Nanobody variants against a bacterial thiol-disulfide isomerase-like protein

A leucine near the end of a helix stood out on this target, a bacterial thiol-disulfide isomerase-like protein. It offered the starting nanobody both a greasy side chain to lean on and a backbone to hydrogen-bond with. All the structures and outcomes that follow were computed, and none was measured in an experiment.

The target sequence: MKKIIICLCLLILYRQSFAQTDTLPHVLIKRSNGTKLYASELTNQGKPILISFWATWCKFCIAELSAISSQYKSWQDSTGVKLVAISTDAGVTEEYIKKFAERRNWPFEIYWDYKKSLKNSMGVQEIPHILLVHASGRIIWQKIGFNPGDETIIFAKLSELLLTQKIIK

The starting nanobody: QLQLVESGGGLVQAGGSLRLSCTASGSSNISGWFRQGPGKEREFVASIIVGSGYTYYVDSVKGRFTISRDNAKNTLYLQMNSLKSEDTAVYYCAALVYRNGILTNHWGKGTRVTVSS

Predicted structure:
């Protein structure tokens, strides 16, 4: 009994921290202009969305978004995808986050999870954390962490899932 | 409706090479190869963005397989080198068309590749 409990605790500690919802929840986030919207309102006119959880202090998040930025026009032209970058920063302003992204010439829509309601509702613990949202609103794939070159894995998965849409509907 | 016809499958010894072709009836935005091994689910192998030429590979084939296109012939290729027994599968050509805000996907019937030890 005691040995079994210890093993179960260790297994729990090794679990990946994937998002625990099937769809985007009905929680408030902020636009870069300070206005609010529900995360469930994020859509792309029937096309897929990449959701990236990041922060201005997160070097690997910045590396991921910068790597995607260099290929983003090609991704959009071939698939219609958009990337939505959701900051998890605490103790900042929407203007600070906006200017941070502008200085990097990131082409993404930028939002702020200013109360951490979105990340908490979704069970997002580690960043960078990127999710693929199908046109139906379902979260169909996710990835935690970033190493140089992983942007190719992200697009490979996007293209794979779009090529197999009958399964994902 | 885009039609895709694969060719070039066959029997090959481990360590050998094989080139697959897929002829399309028209253009697409992304073309790719998938495979289904015995008792396995279909898996992604490689893709190419037609316009930019960017290519993407699953890790298990990276450095061994090369995807390419002849845009004038609407023909997709997969050059498979250093073949292994685990590469044995039916290989499928697939294409994604993004036009007027609408995505559609299209699949070939497949071509069999058998890698013998």
């Amino acid at each position: 009994m005691k040995k079994i409990i210890i093993c179960l605790c260790l297994l729990i500690l090794y679990r990946q921290s994937f998002a625990q919802t099937d769809t985007l929840p009905h929680v408030l986030i902020k636009r870069s202009n300070g206005t609010k919207l529900y995360a469930s309102e994020l859509t792309n006119q029937g096309k897929p969305i990449l959701i990236s959880f990041w922060a201005t202090w997160c070097k690997f998040c910045i590396a991921e978004l910068s790597a995607i930025s260099s290929q983003y026009k090609s991704w959009q032209d071939s698939t219609g995808v958009k990337l939505v970058a959701i900051s998890t920063d605490a103790g900042v302003t929407e203007e600070y986050i906006k200017k941070f992204a502008e200085r990097r010439n990131w082409p993404f829509e930028i939002y702020w999870d200013y109360k951490k309601s979105l990340k908490n509702s979704m069970g997002v613990q580690e960043i960078p954390h990127i999710l693929l949202v199908h046109a139906s609103g379902r979260i169909i794939w996710q990835k935690i962490g970033f190493n140089p070159g992983d942007e190719t894995i992200i697009f490979a998965k996007l293209s794979e899932l779009l090529l197999t849409q009958k399964i994902i509907k | 409706q885009l039609q895709l016809v694969e060719s070039g499958g066959g029997l090959v010894q481990a360590g050998g090479s094989l080139r697959l072709s897929c002829t399309a009836s028209g253009s697409s935005n992304i073309s790719g190869w998938f495979r289904q091994g015995p008792g396995k689910e279909r898996e992604f192998v490689a893709s190419i963005i037609v316009g930019s030429g960017y290519t993407y590979y699953v890790d298990s084939v990276k450095g061994r397989f090369t995807i390419s296109r002849d845009n004038a012939k609407n023909t997709l290729y997969l050059q498979m080198n250093s073949l292994k027994s685990e590469d044995t599968a039916v290989y499928y050509c697939a294409a994604l068309v993004y036009r007027n805000g609408i995505l559609t996907n299209h699949w070939g019937k497949g071509t069999r590749v058998t890698v013998s030890s």

Residues were numbered sequentially along each chain, without an antibody scheme. Every change was made in the nanobody, and the partners named for a nanobody residue always belonged to the target. The starting design served as the first running best.

1. The first variant changed serine 31 to glutamate and tyrosine 54 to glycine. Ser31 had no lasting partner, while Tyr54 lay against the target's Gln71 and Ser74. The pair was predicted to improve binding and became the running best. Neither new residue held a steady contact, and the nanobody's Tyr56 lost its hydrogen bond to Gln71, so the contacts did not explain the gain.

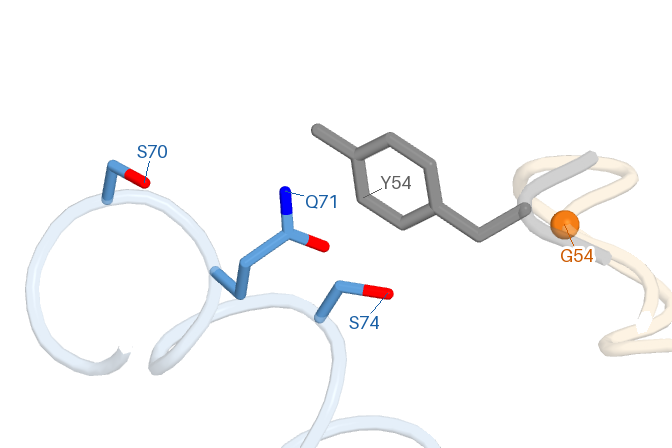
Tyrosine 54 to glycine, with the old residue in gray, the new in orange, and the target's Ser70, Gln71 and Ser74 in blue. Dashes in these pictures mark polar contacts in a single prediction; only those that persist from model to model count as bonds in the text.

2. Next came leucine 103 to asparagine. The leucine had rested on the target's Thr79, Leu162 and Ile167. The calculation favored this change, and it was carried forward. Asn103 stayed against Leu162, hydrogen-bonded to the backbone of Thr79 and used its own backbone to bond with Gln165. An amide probably suited this spot because it could satisfy a backbone group that leucine could only cover.

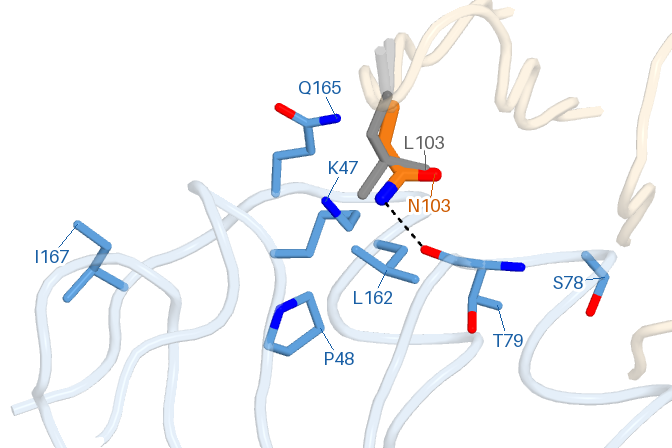
Leucine 103 to asparagine, beside the target's Thr79, Leu162, Gln165 and Ile167.

3. Isoleucine 30 to aspartate was paired with tyrosine 98 to leucine. Ile30 had touched the target's Ser78 and Phe155, and Tyr98 had spread across Lys47, Ser78, Thr79 and Gly80. This variant was predicted to bind worse and was set aside. Asp30 traded its packing for a hydrogen bond to Ser159, and Leu98 kept only Thr79. A charge near hydrophobic surface, the missing ring, or both may have been responsible.

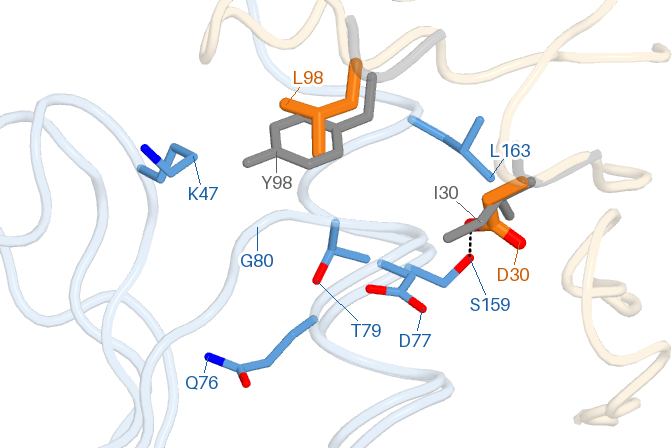
Isoleucine 30 to aspartate and tyrosine 98 to leucine, with the target's Lys47, Thr79, Ser159 and Leu163.

4. Serine 47 to glutamate came with serine 52 to asparagine. These serines had hydrogen-bonded to the target's Ser159 and Ser74, respectively. Together the changes were predicted to impair binding, so the running best stood. Both new residues bonded to the same partners, leaving no clear explanation in the contacts. Larger polar groups may simply have fitted less comfortably.

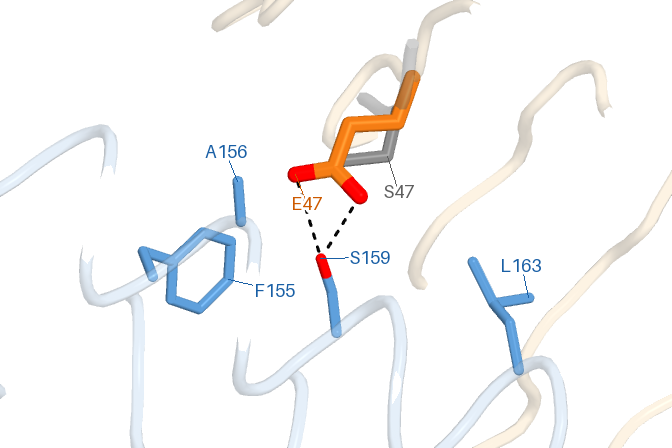
Serine 47 to glutamate, near the target's Phe155, Ala156, Ser159 and Leu163.

5. Asparagine 105 to serine altered a residue that bonded to the backbone of the target's Leu163 and touched both Leu163 and Gln165. Predicted binding was about the same, and the asparagine stayed. Serine let go of Gln165 but preserved the bond and the packing at Leu163, which apparently sufficed.

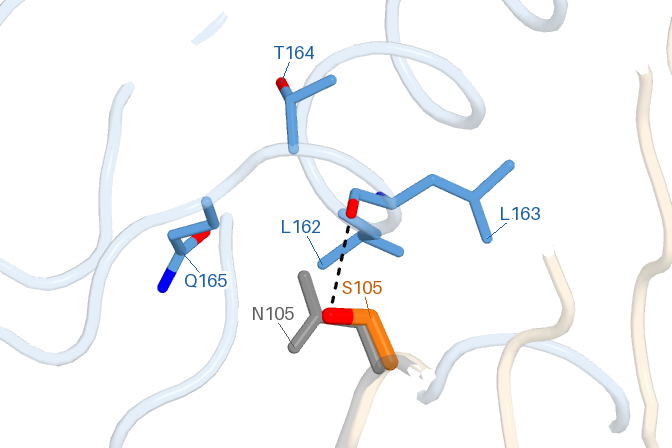
Asparagine 105 to serine, alongside the target's Leu162 through Gln165.

6. With tyrosine 56 to valine, the change fell on a ring lying across the target's Thr152, Phe155 and Ala156. The calculation disfavored it, and the tyrosine remained. Valine reached only Ala156, and the nanobody's Ser47 lost its bond to Ser159. The short side chain probably covered too little of this helix face.

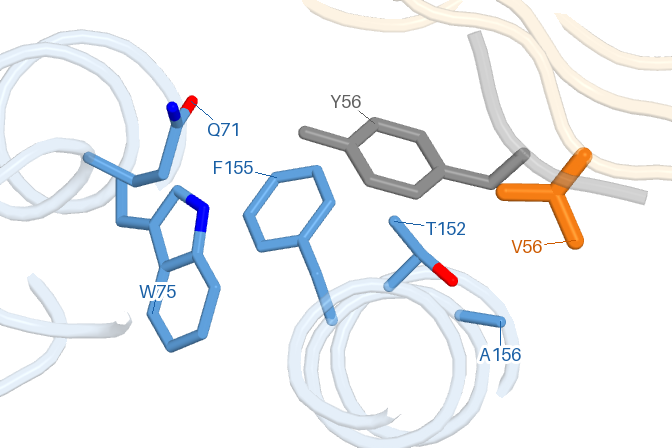
Tyrosine 56 to valine, with the target's Trp75, Thr152, Phe155 and Ala156.

7. Tyrosine 98 to aspartate replaced the ring that covered the target's Lys47 and Ser78 through Gly80. The calculation showed no real preference, so the running best was unchanged. Asp98 gave up that packing but formed a salt bridge with Lys47, and the backbone of the nanobody's Gly101 bonded to the same lysine. These polar contacts seemed to compensate for the ring.

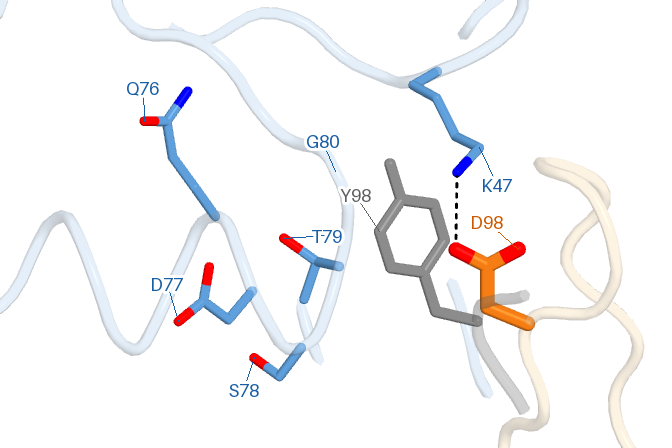
Tyrosine 98 to aspartate, near the target's Lys47, Ser78, Thr79 and Gly80.

8. This variant combined serine 47 to lysine and serine 52 to methionine, again replacing the hydrogen-bond partners of the target's Ser159 and Ser74. It was predicted to bind far worse and was dropped. Lys47 still bonded to Ser159 and leaned on Ala156, which the nanobody's Phe44 no longer touched. Met52 found no stable partner. Crowding by lysine or the lost Ser74 bond could have contributed.

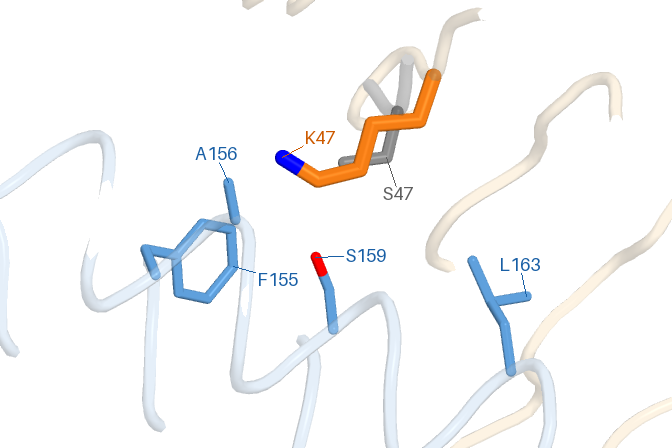
Serine 47 to lysine, beside the target's Phe155, Ala156 and Ser159.

9. Leucine 96 to isoleucine moved the branch of a side chain that sat against the target's Leu162. It was predicted to impair binding severely, and leucine was retained. Ile96 touched both Leu162 and Leu163, but the nanobody's Ser47, Tyr56 and Trp107 lost contact with Ser159, Ala156 and Thr164, respectively. Branching closer to the backbone may have shifted how the nanobody sat along the helix.

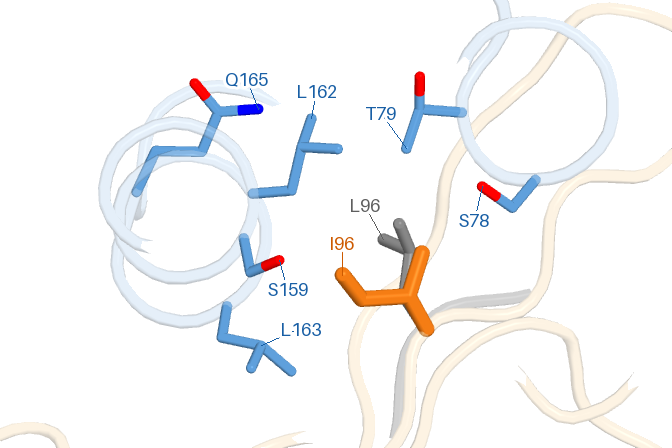
Leucine 96 to isoleucine, with the target's Thr79, Leu162 and Leu163.

10. Isoleucine 30 to leucine moved the branch of a side chain that sat against the target's Ser78 and Phe155. The variant was predicted to bind better and became the running best. Leu30 left Ser78, kept Phe155 and reached Ser159 and Leu163. Meanwhile the nanobody's Phe44, Ile49 and Leu96 picked up Ser159, Ser78 and Thr79, respectively. Leucine's shape probably let the surfaces settle together more closely.

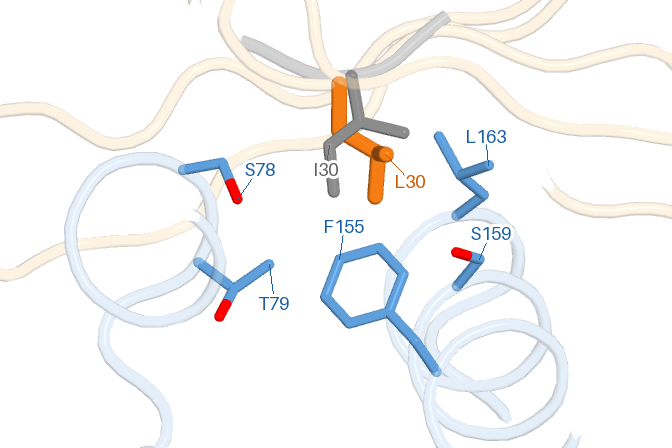
Isoleucine 30 to leucine, among the target's Ser78, Phe155, Ser159 and Leu163.

11. Tyrosine 56 to proline was tried with tyrosine 98 to leucine. By now Tyr56 hydrogen-bonded to the target's Trp75 as well as covering Thr152, Phe155 and Ala156, and Tyr98 spanned Lys47 and Asp77 through Gly80. The pair was disfavored by the calculation and was not kept. Pro56 retained only Phe155 and Ala156, while Leu98 merely grazed the target. Losing either ring could have mattered.

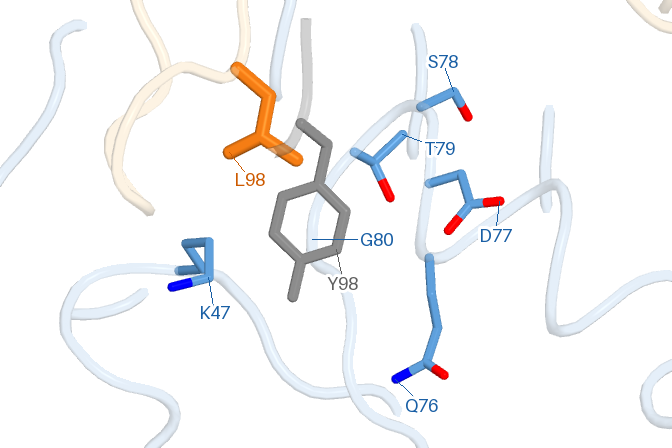
Tyrosine 98 to leucine, with the target's Lys47 and Gln76 through Gly80.

12. Alanine 95 to glycine removed the methyl group from a residue that only brushed the target's Leu163. Predicted binding hardly moved, and alanine stayed. Glycine made the same glancing contact, suggesting that this side chain contributed little to the interface.

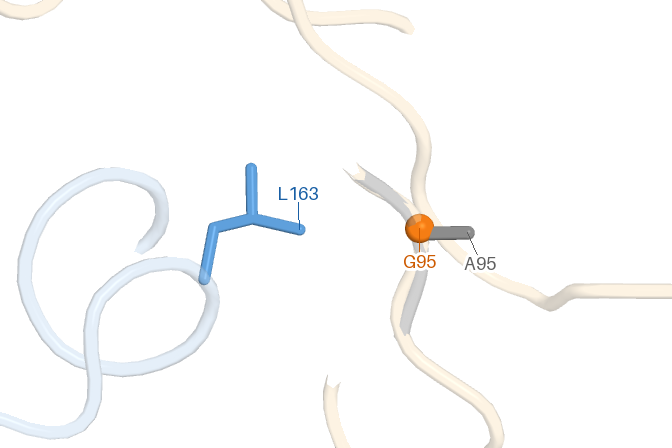
Alanine 95 to glycine, near the target's Leu163.

13. Glycine 32 to tyrosine accompanied tyrosine 98 to leucine. Gly32 had scarcely reached the target's Leu163, whereas Tyr98 covered Lys47 and Asp77 through Gly80. The calculation strongly disfavored this variant, and it was discarded. Tyr32 bonded to the backbone of Ser159 and lay against Ser159 and Leu163, contacts that the nanobody's Phe44 and Leu30, respectively, gave up. Leu98 again only skimmed the surface. The new ring may have displaced its neighbors, though the two changes could not be separated.

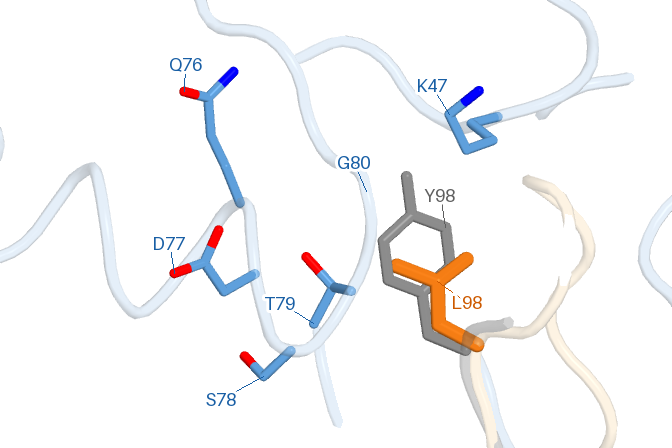
Tyrosine 98 to leucine, beside the target's Lys47, Asp77, Ser78 and Thr79.

14. Tyrosine 56 to isoleucine returned to the ring that bonded to the target's Trp75 and covered Thr152, Phe155 and Ala156. This variant was predicted to bind far worse, leaving the running best in place. Isoleucine touched the same helix residues but could not bond to Trp75, and the nanobody's Ser47 lost its bond to Ser159, as it had with valine. Hydrophobic contact alone seemed a poor substitute for tyrosine's flat ring and hydroxyl.

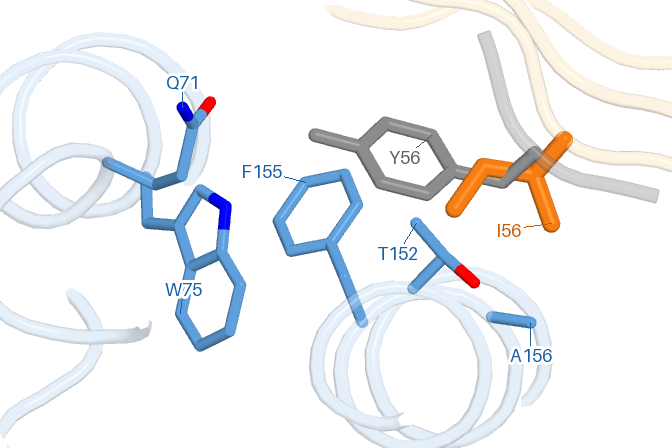
Tyrosine 56 to isoleucine, with the target's Trp75, Thr152, Phe155 and Ala156.

15. Glycine 101 to isoleucine came with asparagine 105 to tyrosine. Gly101 had bonded through its backbone to the target's Lys47, while Asn105 bonded to the Leu163 backbone and touched Leu163 and Gln165. The changes were predicted to impair binding greatly, and neither was kept. Both bonds vanished, with Ile101 just brushing Gln45 and Tyr105 resting on Leu162 and Gln165. Bulk at either position may have prevented a close polar fit.

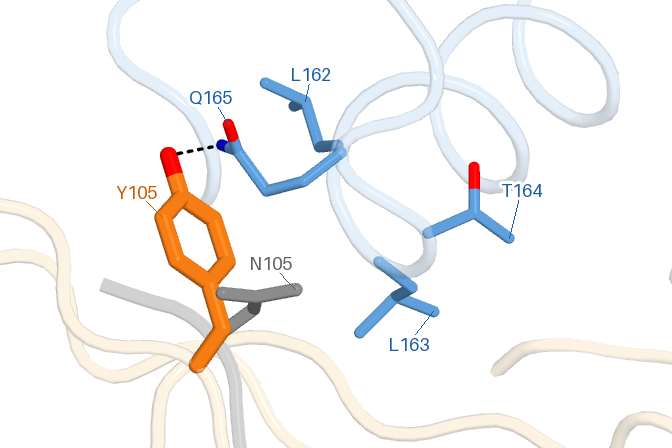
Asparagine 105 to tyrosine, alongside the target's Leu162 through Gln165.

16. Asparagine 105 to serine was tried again, now in a nanobody carrying Leu30. The asparagine still bonded to the target's Leu163 backbone and touched Leu163 and Gln165. The variant was predicted to bind about as well as the running best, which stayed. Serine reproduced all those contacts, so either small polar residue appeared adequate.

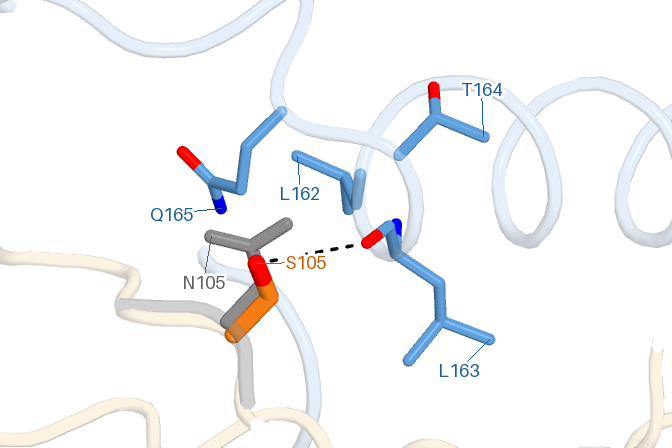
Asparagine 105 to serine, near the target's Leu163 and Gln165.

17. Asparagine 29 to glutamine was combined with serine 47 to glycine. Asn29 had touched the target's Ser78, and Ser47 had bonded to Ser159. The pair was heavily disfavored by the calculation and was set aside. Gln29 kept Ser78, but Gly47 had no lasting contact, and the nanobody's Phe44 also lost Ser159. The missing hydroxyl was a plausible cause, although it was not tested alone.

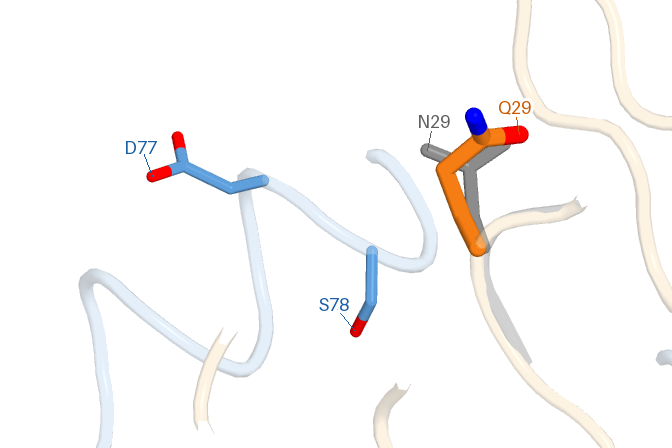
Asparagine 29 to glutamine, beside the target's Asp77 and Ser78.

18. Alanine 95 to isoleucine enlarged a residue at the fringe of the target's Leu163. The calculation neither favored nor disfavored it, and alanine remained. Isoleucine still only grazed Leu163, while the nanobody's Asn105 switched its bond from the backbone of Leu163 to that of Leu162. As with glycine, size here seemed to matter little.

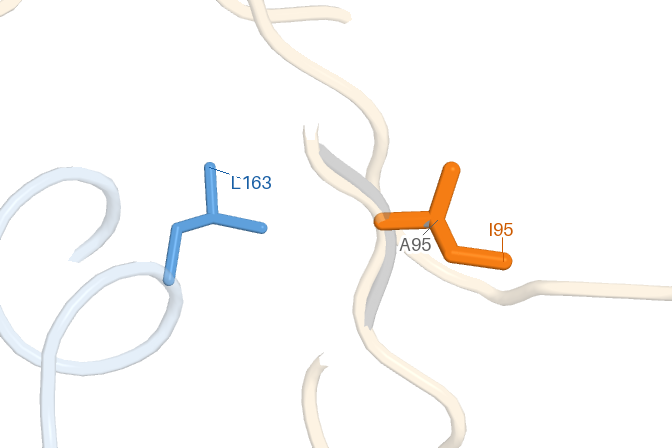
Alanine 95 to isoleucine, near the target's Leu163.

The best design overall was variant 10, which was predicted to bind far better than the start, with a confidently modelled interface. It carried isoleucine 30 to leucine, serine 31 to glutamate, tyrosine 54 to glycine and leucine 103 to asparagine.

Its sequence: QLQLVESGGGLVQAGGSLRLSCTASGSSNLEGWFRQGPGKEREFVASIIVGSGGTYYVDSVKGRFTISRDNAKNTLYLQMNSLKSEDTAVYYCAALVYRNGINTNHWGKGTRVTVSS

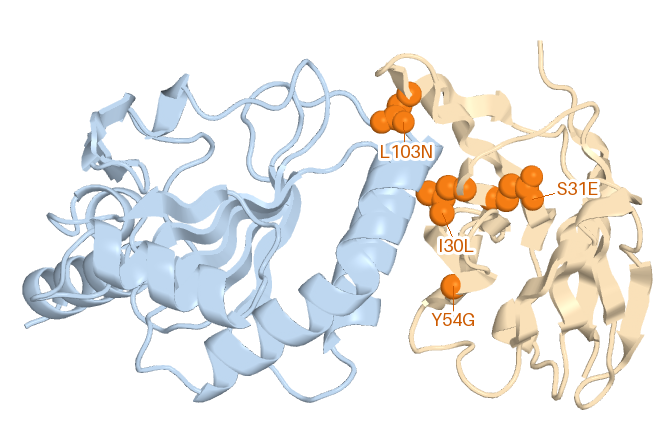
The whole final complex, with the target pale blue, the nanobody pale orange and the side chains that differ from the start as orange spheres.

What did this target want from a binder? The predictions favored well-shaped hydrophobic cover along its helix from Thr152 to Thr164, supplied by the nanobody's Leu30, Phe34, Phe44, Tyr56, Leu96 and Trp107. Leucine was preferred over isoleucine at both 30 and 96, and tyrosine over valine or isoleucine at 56.

Around that core, the predictions favored compact polar residues that bonded to the target's backbone: asparagine at nanobody position 103, and asparagine or serine at 105. Position 98 accepted either a broad tyrosine or an aspartate paired with the target's Lys47, and position 95 tolerated both glycine and isoleucine.

Other warnings came only from paired changes and were less certain. They argued for keeping the nanobody's serines at 47 and 52, and for avoiding aspartate at 30, proline at 56, leucine at 98 and bulky side chains at 32, 101 and 105.